# Mutating a minibinder against an acyl carrier protein

The target is an acyl carrier protein from Streptomyces.

Target sequence: MAHAQHSPETVRTWLITCFAGHVRLPAQEIDPVRPFSDYGLNSVGSVGLAADIEDHCGVVVTADEMWDHPSVDALGLLIARKLADTPAGALDSAN

Starting binder, the first template: MKPSRTEEELERLARIAGEIEELLVEAIRRGDDEEVRYWARLYRYVLKFTLIAIEKLAREAAAQ

Predicted structure:
């Protein structure tokens, strides 16, 4: 994949797929508003998800933030907010 | 005395670190190199979060 910017929609779609892999379910079975723990994600799995988020998006999601945003929709909004706040990610930054 | 939110985070991270260490040791015992790399990567992530939380706790203490 080229160096395309992440949009809120691409983040959500990627996050659904990534999380589905962690809990070994098809992406279609993931309800974006249900807590990750309802699908059997434990604390170790949450760290794995946070690691994958940093590798994919370049944003750091701490353990505390994972616990406060425990669903695809909640975590996806947090990730999108962090991406929007990144100075290098602004389309018209500094110019 | 109630632990702060940051102290609770550190306690949780310590428990997660222990769980990953057990999984890493078991993967080493099985000779599963790919699993060893996975758990080692996650362990490095837990250490990163732990250091962030320790620095936050130090700042909280210095502000008093």
């Amino acid at each position: 994949m080229a160096h395309a910017q992440h949009s809120p929609e691409t983040v959500r779609t990627w996050l659904i797929t990534c999380f589905a892999g962690h809990v070994r379910l098809p992406a279609q079975e993931i309800d974006p508003v249900r807590p990750f723990s309802d699908y059997g994600l434990n604390s170790v799995g949450s760290v794995g998800l946070a690691a994958d988020i940093e590798d994919h998006c370049g944003v750091v999601v701490t353990a505390d933030e994972m616990w406060d945003h425990p669903s695809v929709d909640a975590l996806g909004l947090l990730i999108a907010r962090k991406l929007a706040d990144t100075p290098a990610g602004a389309l018209d930054s500094a110019n | 005395m109630k632990p702060s939110r940051t102290e609770e985070e550190l306690e949780r991270l310590a428990r997660i670190a222990g769980e990953i260490e057990e999984l890493l040791v078991e993967a080493i015992r099985r000779g599963d190199d790919e699993e060893v790399r996975y758990w080692a990567r996650l362990y490095r992530y837990v250490l990163k979060f732990t250091l962030i939380a320790i620095e936050k706790l130090a700042r909280e203490a210095a502000a008093q």

All structures and outcomes here are computed predictions, and none has been tested by experiment.

## Along both binder helices

With Arg5Asp and Val46Leu, is binding to the target tightened or loosened?

Prediction: Loosened, by the look of it. On the binder's first helix, Arg5 forms salt bridges with target Asp64 and Asp68, whereas Asp5 shares their charge and finds no lasting partner. On the second helix, Leu46 only grazes target Val47, where valine packed. Either mutation could be responsible.

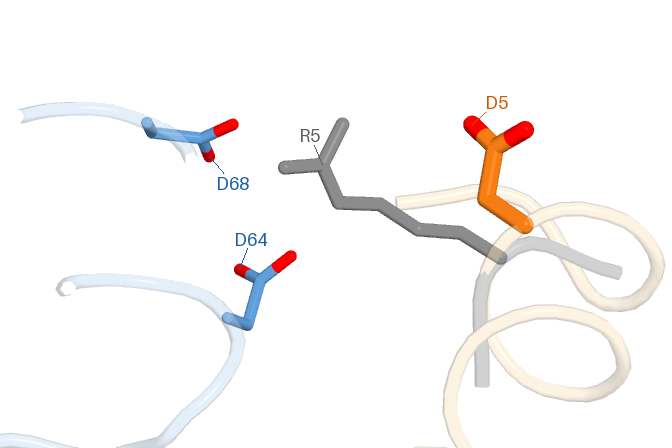
Arg5Asp beside target Asp64 and Asp68, with the old side chain gray, the new one orange and target residues blue. Dashes in these pictures mark polar contacts in a single prediction; the text counts only contacts that most of the models share.

What is the verdict on Ile16Met: tighter, looser or the same binding?

Prediction: Looser. Both side chains rest against target Ser43, Val44 and Val47, so the contacts do not explain the decline. Flexible methionine may cost more to hold in place.

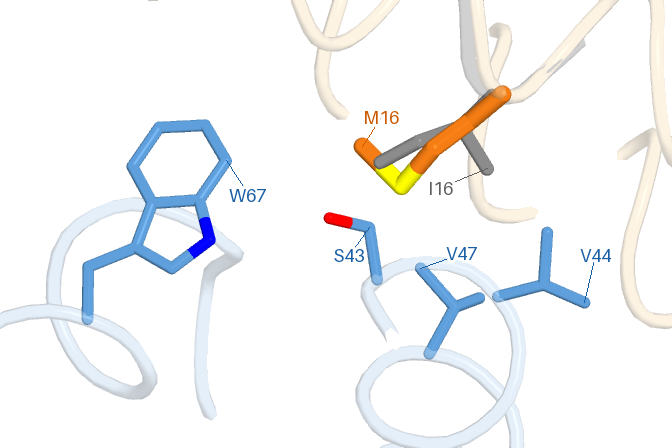
Ile16Met with target Ser43, Val44, Val47 and Trp67.

Is this binder improved by Leu13Ile and Lys48Trp?

Prediction: It appears not; binding worsens greatly. In the template, Leu13 brushes target Ala63 and Lys48 pairs with target Glu54. The mutant cannot be placed reliably on the target. Tryptophan cannot form that salt bridge, which is a plausible cause, although neither mutation is tested alone.

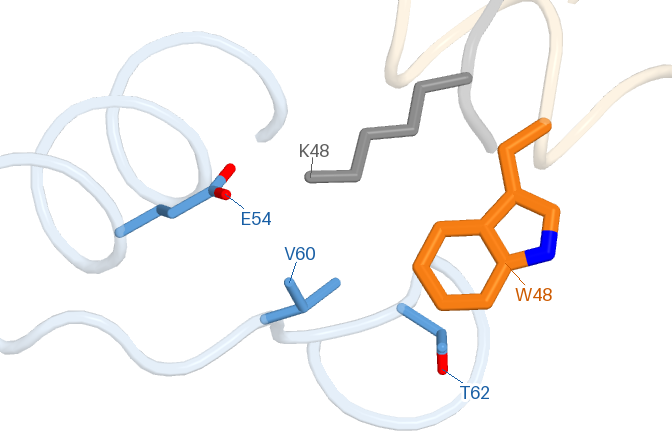
Lys48Trp with target Glu54, Val60 and Thr62.

Does Leu42Ala tighten or loosen binding?

Prediction: It seems to loosen it severely. Binder Leu42 lies against target Val47 and Gly48, and with alanine no dependable bound arrangement emerges. Glycine has no side chain to meet the binder halfway, so alanine is probably too short to cover this surface.

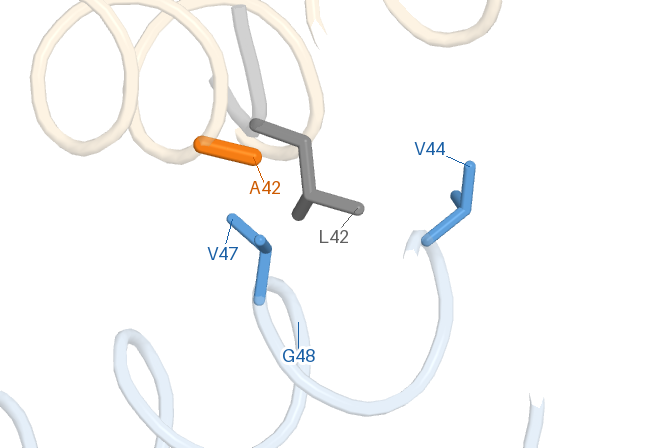
Leu42Ala with target Val44, Val47 and Gly48.

Do Leu13Ile and Val46Asn give tighter, looser or the same binding?

Prediction: Tighter, and this mutant becomes the template. Binder Ile13 settles against target Ala63, which leucine hardly reached, while Asn46 makes less contact with target Val47 than valine did. The closer fit at 13 may account for the gain, but the credit belongs to the pair.

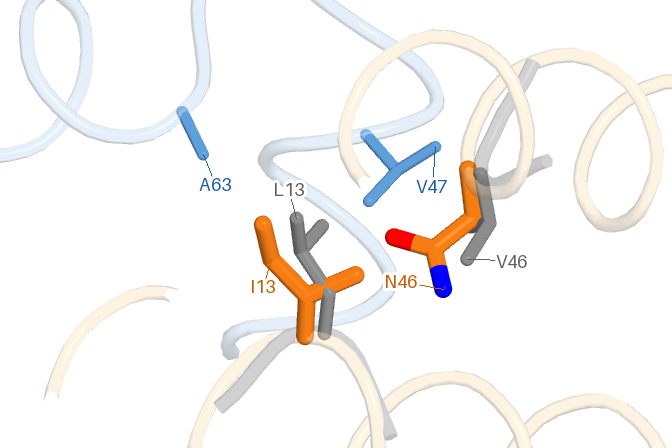
Val46Asn and Leu13Ile with target Val47 and Ala63.

## Around target Glu54 and the other acidic residues

Does Phe49Ile improve the binder?

Prediction: It appears so, and Ile49 is carried forward. Binder Phe49 packs against target Val47, Thr62 and Ala63, while the smaller isoleucine only skims target Val60 through Ala63. Elsewhere, binder Tyr45 gains a hydrogen bond to the backbone of target Val61, binder Arg41 meets target Ala51, and binder Arg12 leaves target Trp67 for a salt bridge with target Asp64. Removing the ring may let other side chains seat better.

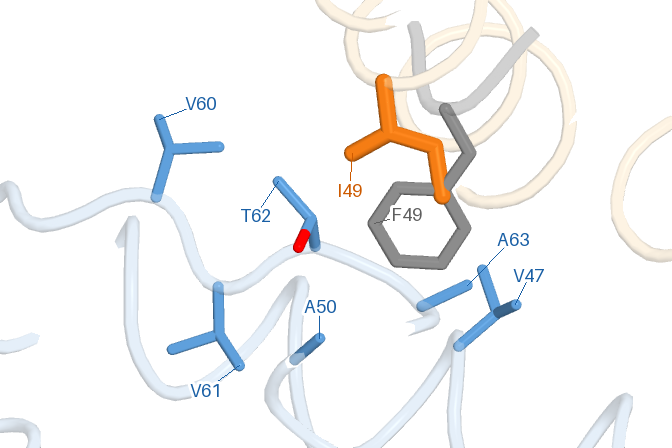
Phe49Ile with target Val47, Ala50 and Val60 through Ala63.

With Glu19Asp and Tyr45Lys, is binding tightened or loosened?

Prediction: Much loosened, it seems. Binder Tyr45 covers target Val47, Ala50, Ala51 and Glu54 besides making its backbone hydrogen bond. Lysine keeps only the Ala51 packing and a salt bridge to Glu54, and binder Arg41 stops packing against Ala51. The shorter Asp19 also draws away from target Val44, so the blame may be shared.

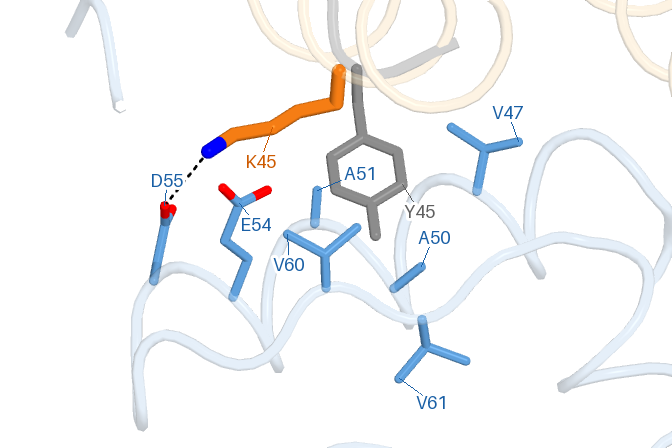
Tyr45Lys with target residues including Val47, Ala51, Glu54 and Val61.

What is the verdict on Arg5Val: tighter, looser or the same?

Prediction: Looser. The salt bridges to target Asp64 and Asp68 vanish, and valine makes no stable contact in their place. Made alone, this mutation suggests that arginine's reach and positive charge matter at this acidic patch.

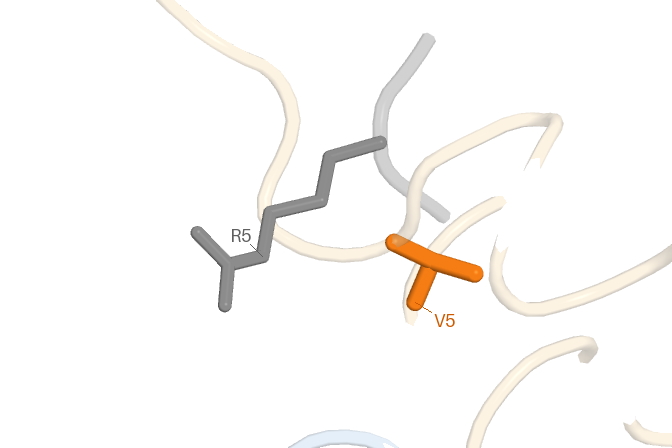
Arg5Val, with the old binder laid onto the new pose and no target residue near enough to draw.

Is the binder improved by Lys48Arg?

Prediction: Apparently not; binding worsens sharply. Both residues form a salt bridge with target Glu54, but only lysine also leans on target Val60. Charge alone seems insufficient, though the lost packing looks modest beside so large a decline.

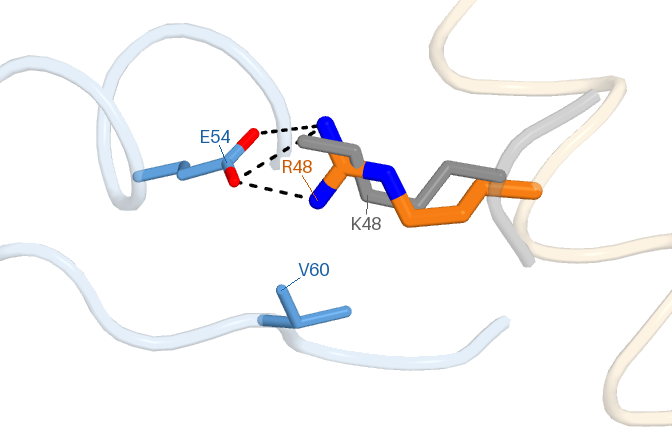
Lys48Arg with target Glu54 and Val60.

Does Tyr45Trp tighten or loosen the hold on the target?

Prediction: It loosens it greatly, by the look of it. Tryptophan still covers target Val47, Ala50 and Ala51, but hydrogen-bonds to target Glu54 instead of the Val61 backbone. Binder Lys48 also loses target Val60. The larger ring probably cannot reproduce tyrosine's geometry and may disturb its neighbor.

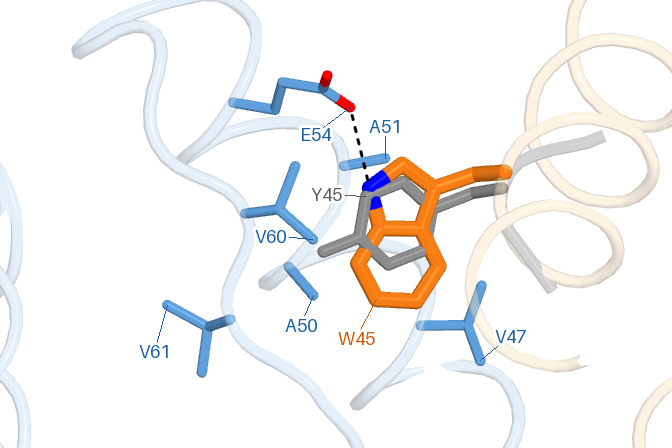
Tyr45Trp with target Val47, Ala50, Ala51, Glu54, Val60 and Val61.

Is binding tighter, looser or the same with Glu21Val and Arg41Ala?

Prediction: Looser. Binder Arg41 pairs with target Asp52 and Asp55, and also packs against target Ala51 and hydrogen-bonds to its backbone. Alanine gives all this up, and binder Lys48 slips off target Val60. Position 21 has no persistent target contact in either form, making Arg41Ala the likelier, though unproven, cause.

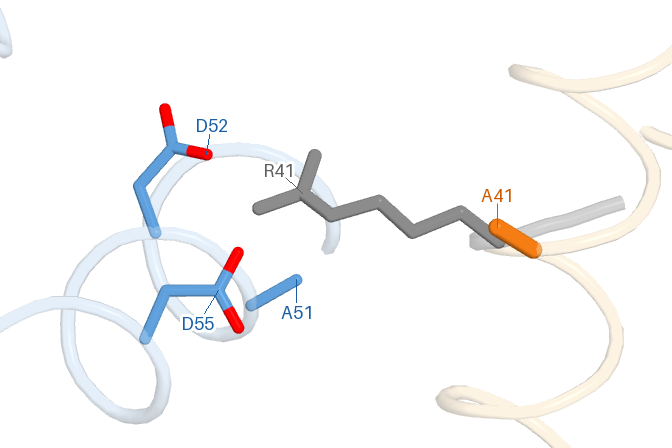
Arg41Ala with target Ala51, Asp52 and Asp55.

## Around target Ser43 and Val44

Does Leu42Phe make a better binder?

Prediction: It appears not; binding weakens. Phenylalanine keeps leucine's contacts with target Val47 and Gly48 and adds Val44. However, binder Ile16 loses target Val47, binder Arg41 loses its backbone hydrogen bond, and binder Lys48 loses target Val60. Given the alanine result too, this site seems to suit a medium-sized side chain.

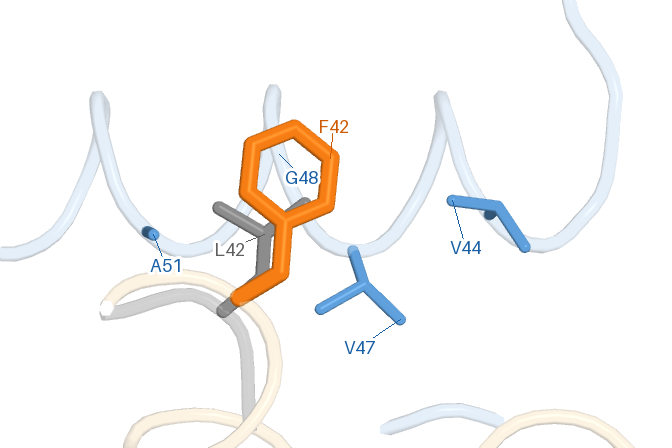
Leu42Phe with target Val44, Val47, Gly48 and Ala51.

With Arg12Trp, is binding tightened or loosened?

Prediction: Tightened, it seems, and Trp12 joins the template. Arginine's salt bridge with target Asp64 gives way to packing against target Ser43, Ala63 and Trp67, with a hydrogen bond to Ser43. Binder Glu9 also reaches target Trp67, while binder Tyr45 loses target Val47. This partly nonpolar patch may prefer an uncharged partner.

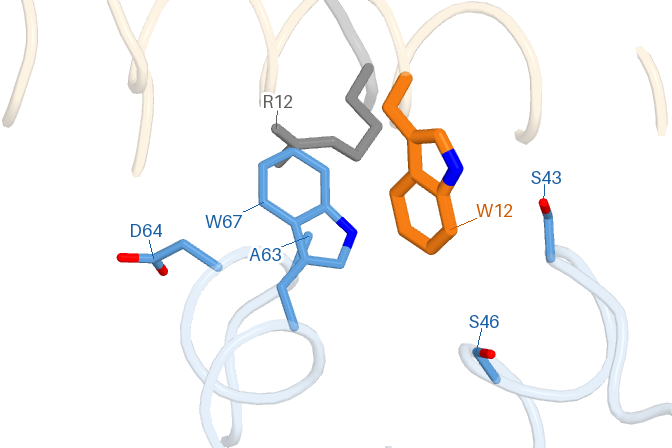
Arg12Trp with target Ser43, Ser46, Ala63, Asp64 and Trp67.

What is the verdict on Ile16Thr with Glu19Arg: tighter, looser or the same?

Prediction: Tighter, and both mutations are kept. Binder Thr16 gives up target Val47 but stays against Ser43 and Val44, adding a hydrogen bond to the serine. Binder Arg19 rests on target Val44 as glutamate did. Binder Trp12 loses its hydrogen bond but spreads onto target Ser46 and Val47, binder Leu23 reaches target Val44, and binder Ile13 leaves target Ala63. A small polar residue at 16 may make room for the ring, though the mutations are not separated.

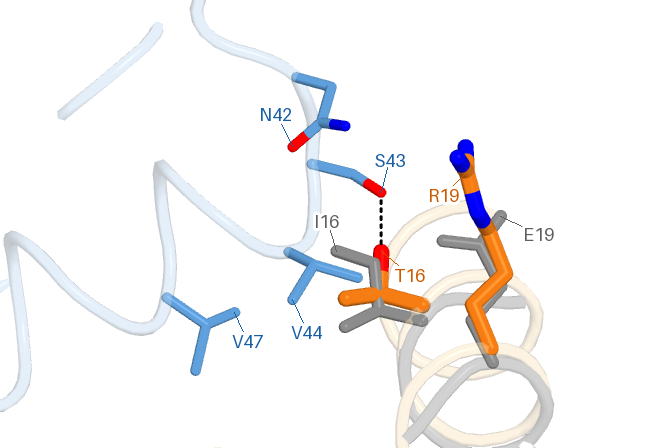
Ile16Thr and Glu19Arg with target Asn42, Ser43, Val44 and Val47.

## Between target Ala50 and Val61

Is this binder improved by Tyr45Met?

Prediction: Seemingly not; binding worsens. Like the template's tyrosine, methionine touches target Val47, Ala50, Ala51 and Glu54, but it has no hydroxyl to offer the Val61 backbone, which probably matters. Binder Lys48 shifts its packing from target Val60 to Glu54, and binder Glu9 loses a hydrogen bond to the backbone of target Asp64.

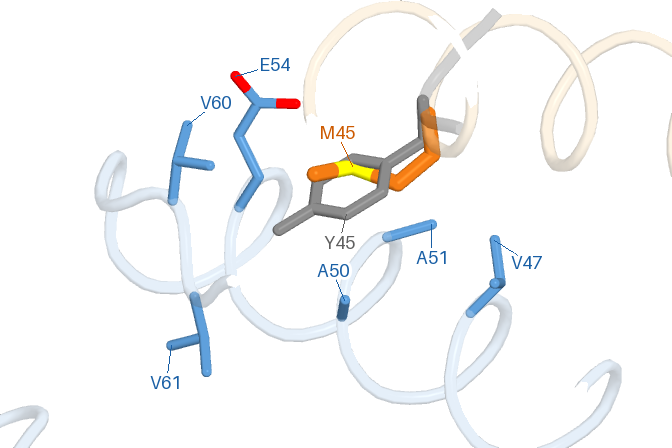
Tyr45Met with target Val47, Ala50, Ala51, Glu54, Val60 and Val61.

Does Tyr45Val tighten or loosen binding?

Prediction: It appears to loosen it. Valine keeps target Val47, Ala50 and Ala51 but misses Glu54 and Val61. New packing of binder Arg5 on target Trp67 and binder Lys48 on target Glu54 does not compensate. Every replacement tried at 45 loses the backbone hydrogen bond, suggesting that it is part of tyrosine's advantage.

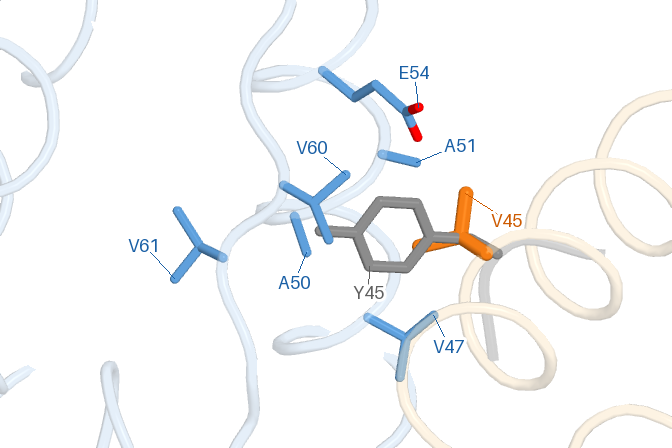
Tyr45Val with target Val47, Ala50, Ala51, Glu54, Val60 and Val61.

## Target Trp67 and its surroundings

Is binding tighter, looser or the same with Trp12Val?

Prediction: About the same, so the template keeps Trp12. Valine retains target Trp67 but loses Ser43, Ser46, Val47 and Ala63. Binder Ile13 regains target Ala63, while binder Leu23 leaves target Val44. The large ring seems dispensable here, and the earlier gain may have owed something to removing arginine.

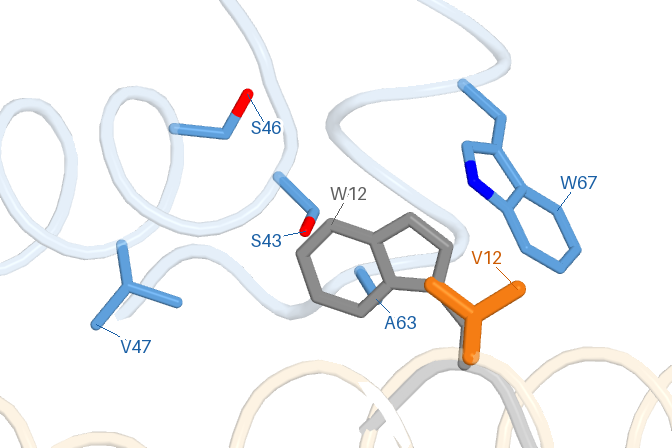
Trp12Val with target Ser43, Ser46, Val47, Ala63 and Trp67.

Do Glu8Phe and Lys56Tyr improve the binder?

Prediction: It appears not; binding weakens. Binder Phe8 packs against target Trp67, which glutamate only brushed, and binder Arg5 gains a salt bridge with target Asp64. Tyr56, however, makes no lasting contact where lysine paired with that same aspartate. This loss may outweigh the gains, but neither mutation is tried alone.

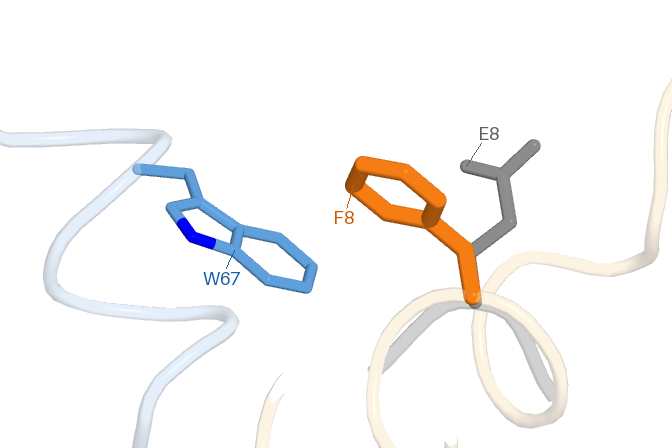
Glu8Phe with target Trp67.

With Arg5Lys and Thr16Trp, is binding tightened or loosened?

Prediction: Greatly loosened, by the look of it. In the template, Arg5 bonds to target Asp68 and the Asp64 backbone, and Thr16 fits against target Ser43 and Val44. The mutant has no trustworthy placement to compare. Tryptophan may overcrowd position 16, and lysine may not match arginine's hydrogen bonding.

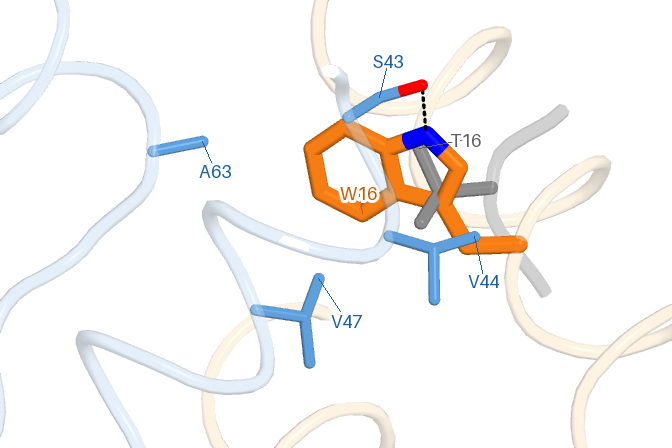
Thr16Trp with target Ser43, Val44, Val47 and Ala63.

## The whole interface

The best design carries Arg12Trp, Leu13Ile, Ile16Thr, Glu19Arg, Val46Asn and Phe49Ile. It is predicted to bind far better than the starting binder, with a confidently modelled interface.

Final sequence: MKPSRTEEELEWIARTAGRIEELLVEAIRRGDDEEVRYWARLYRYNLKITLIAIEKLAREAAAQ

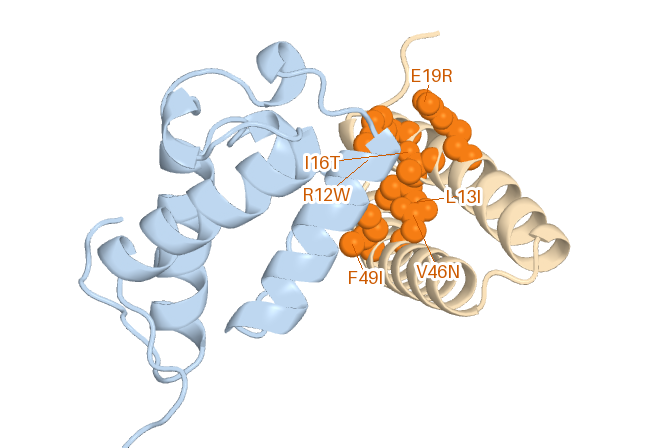
The final complex, with the target pale blue, the binder pale orange and side chains that differ from the start as orange spheres.

At the center, the predictions favor close-fitting side chains. Binder Leu42 covers target Val47 and Gly48, while binder Tyr45 combines packing over target Ala50 and Ala51 with a hydrogen bond to the Val61 backbone. Isoleucine is preferred to phenylalanine at 49, and either tryptophan or valine serves at 12, beside target Trp67. Binder Thr16 with Arg19, facing target Ser43 and Val44, is favored as a pair, as is binder Ile13 with Asn46.

Around that center, they favor positive side chains facing the target's acids: binder Arg5 at target Asp64 and Asp68, Arg41 at target Asp52 and Asp55, Lys48 at target Glu54, and probably Lys56 at target Asp64. They argue against removing these charges, exchanging Lys48 for arginine, replacing Tyr45, shrinking or enlarging Leu42, or putting a long or bulky residue at 16.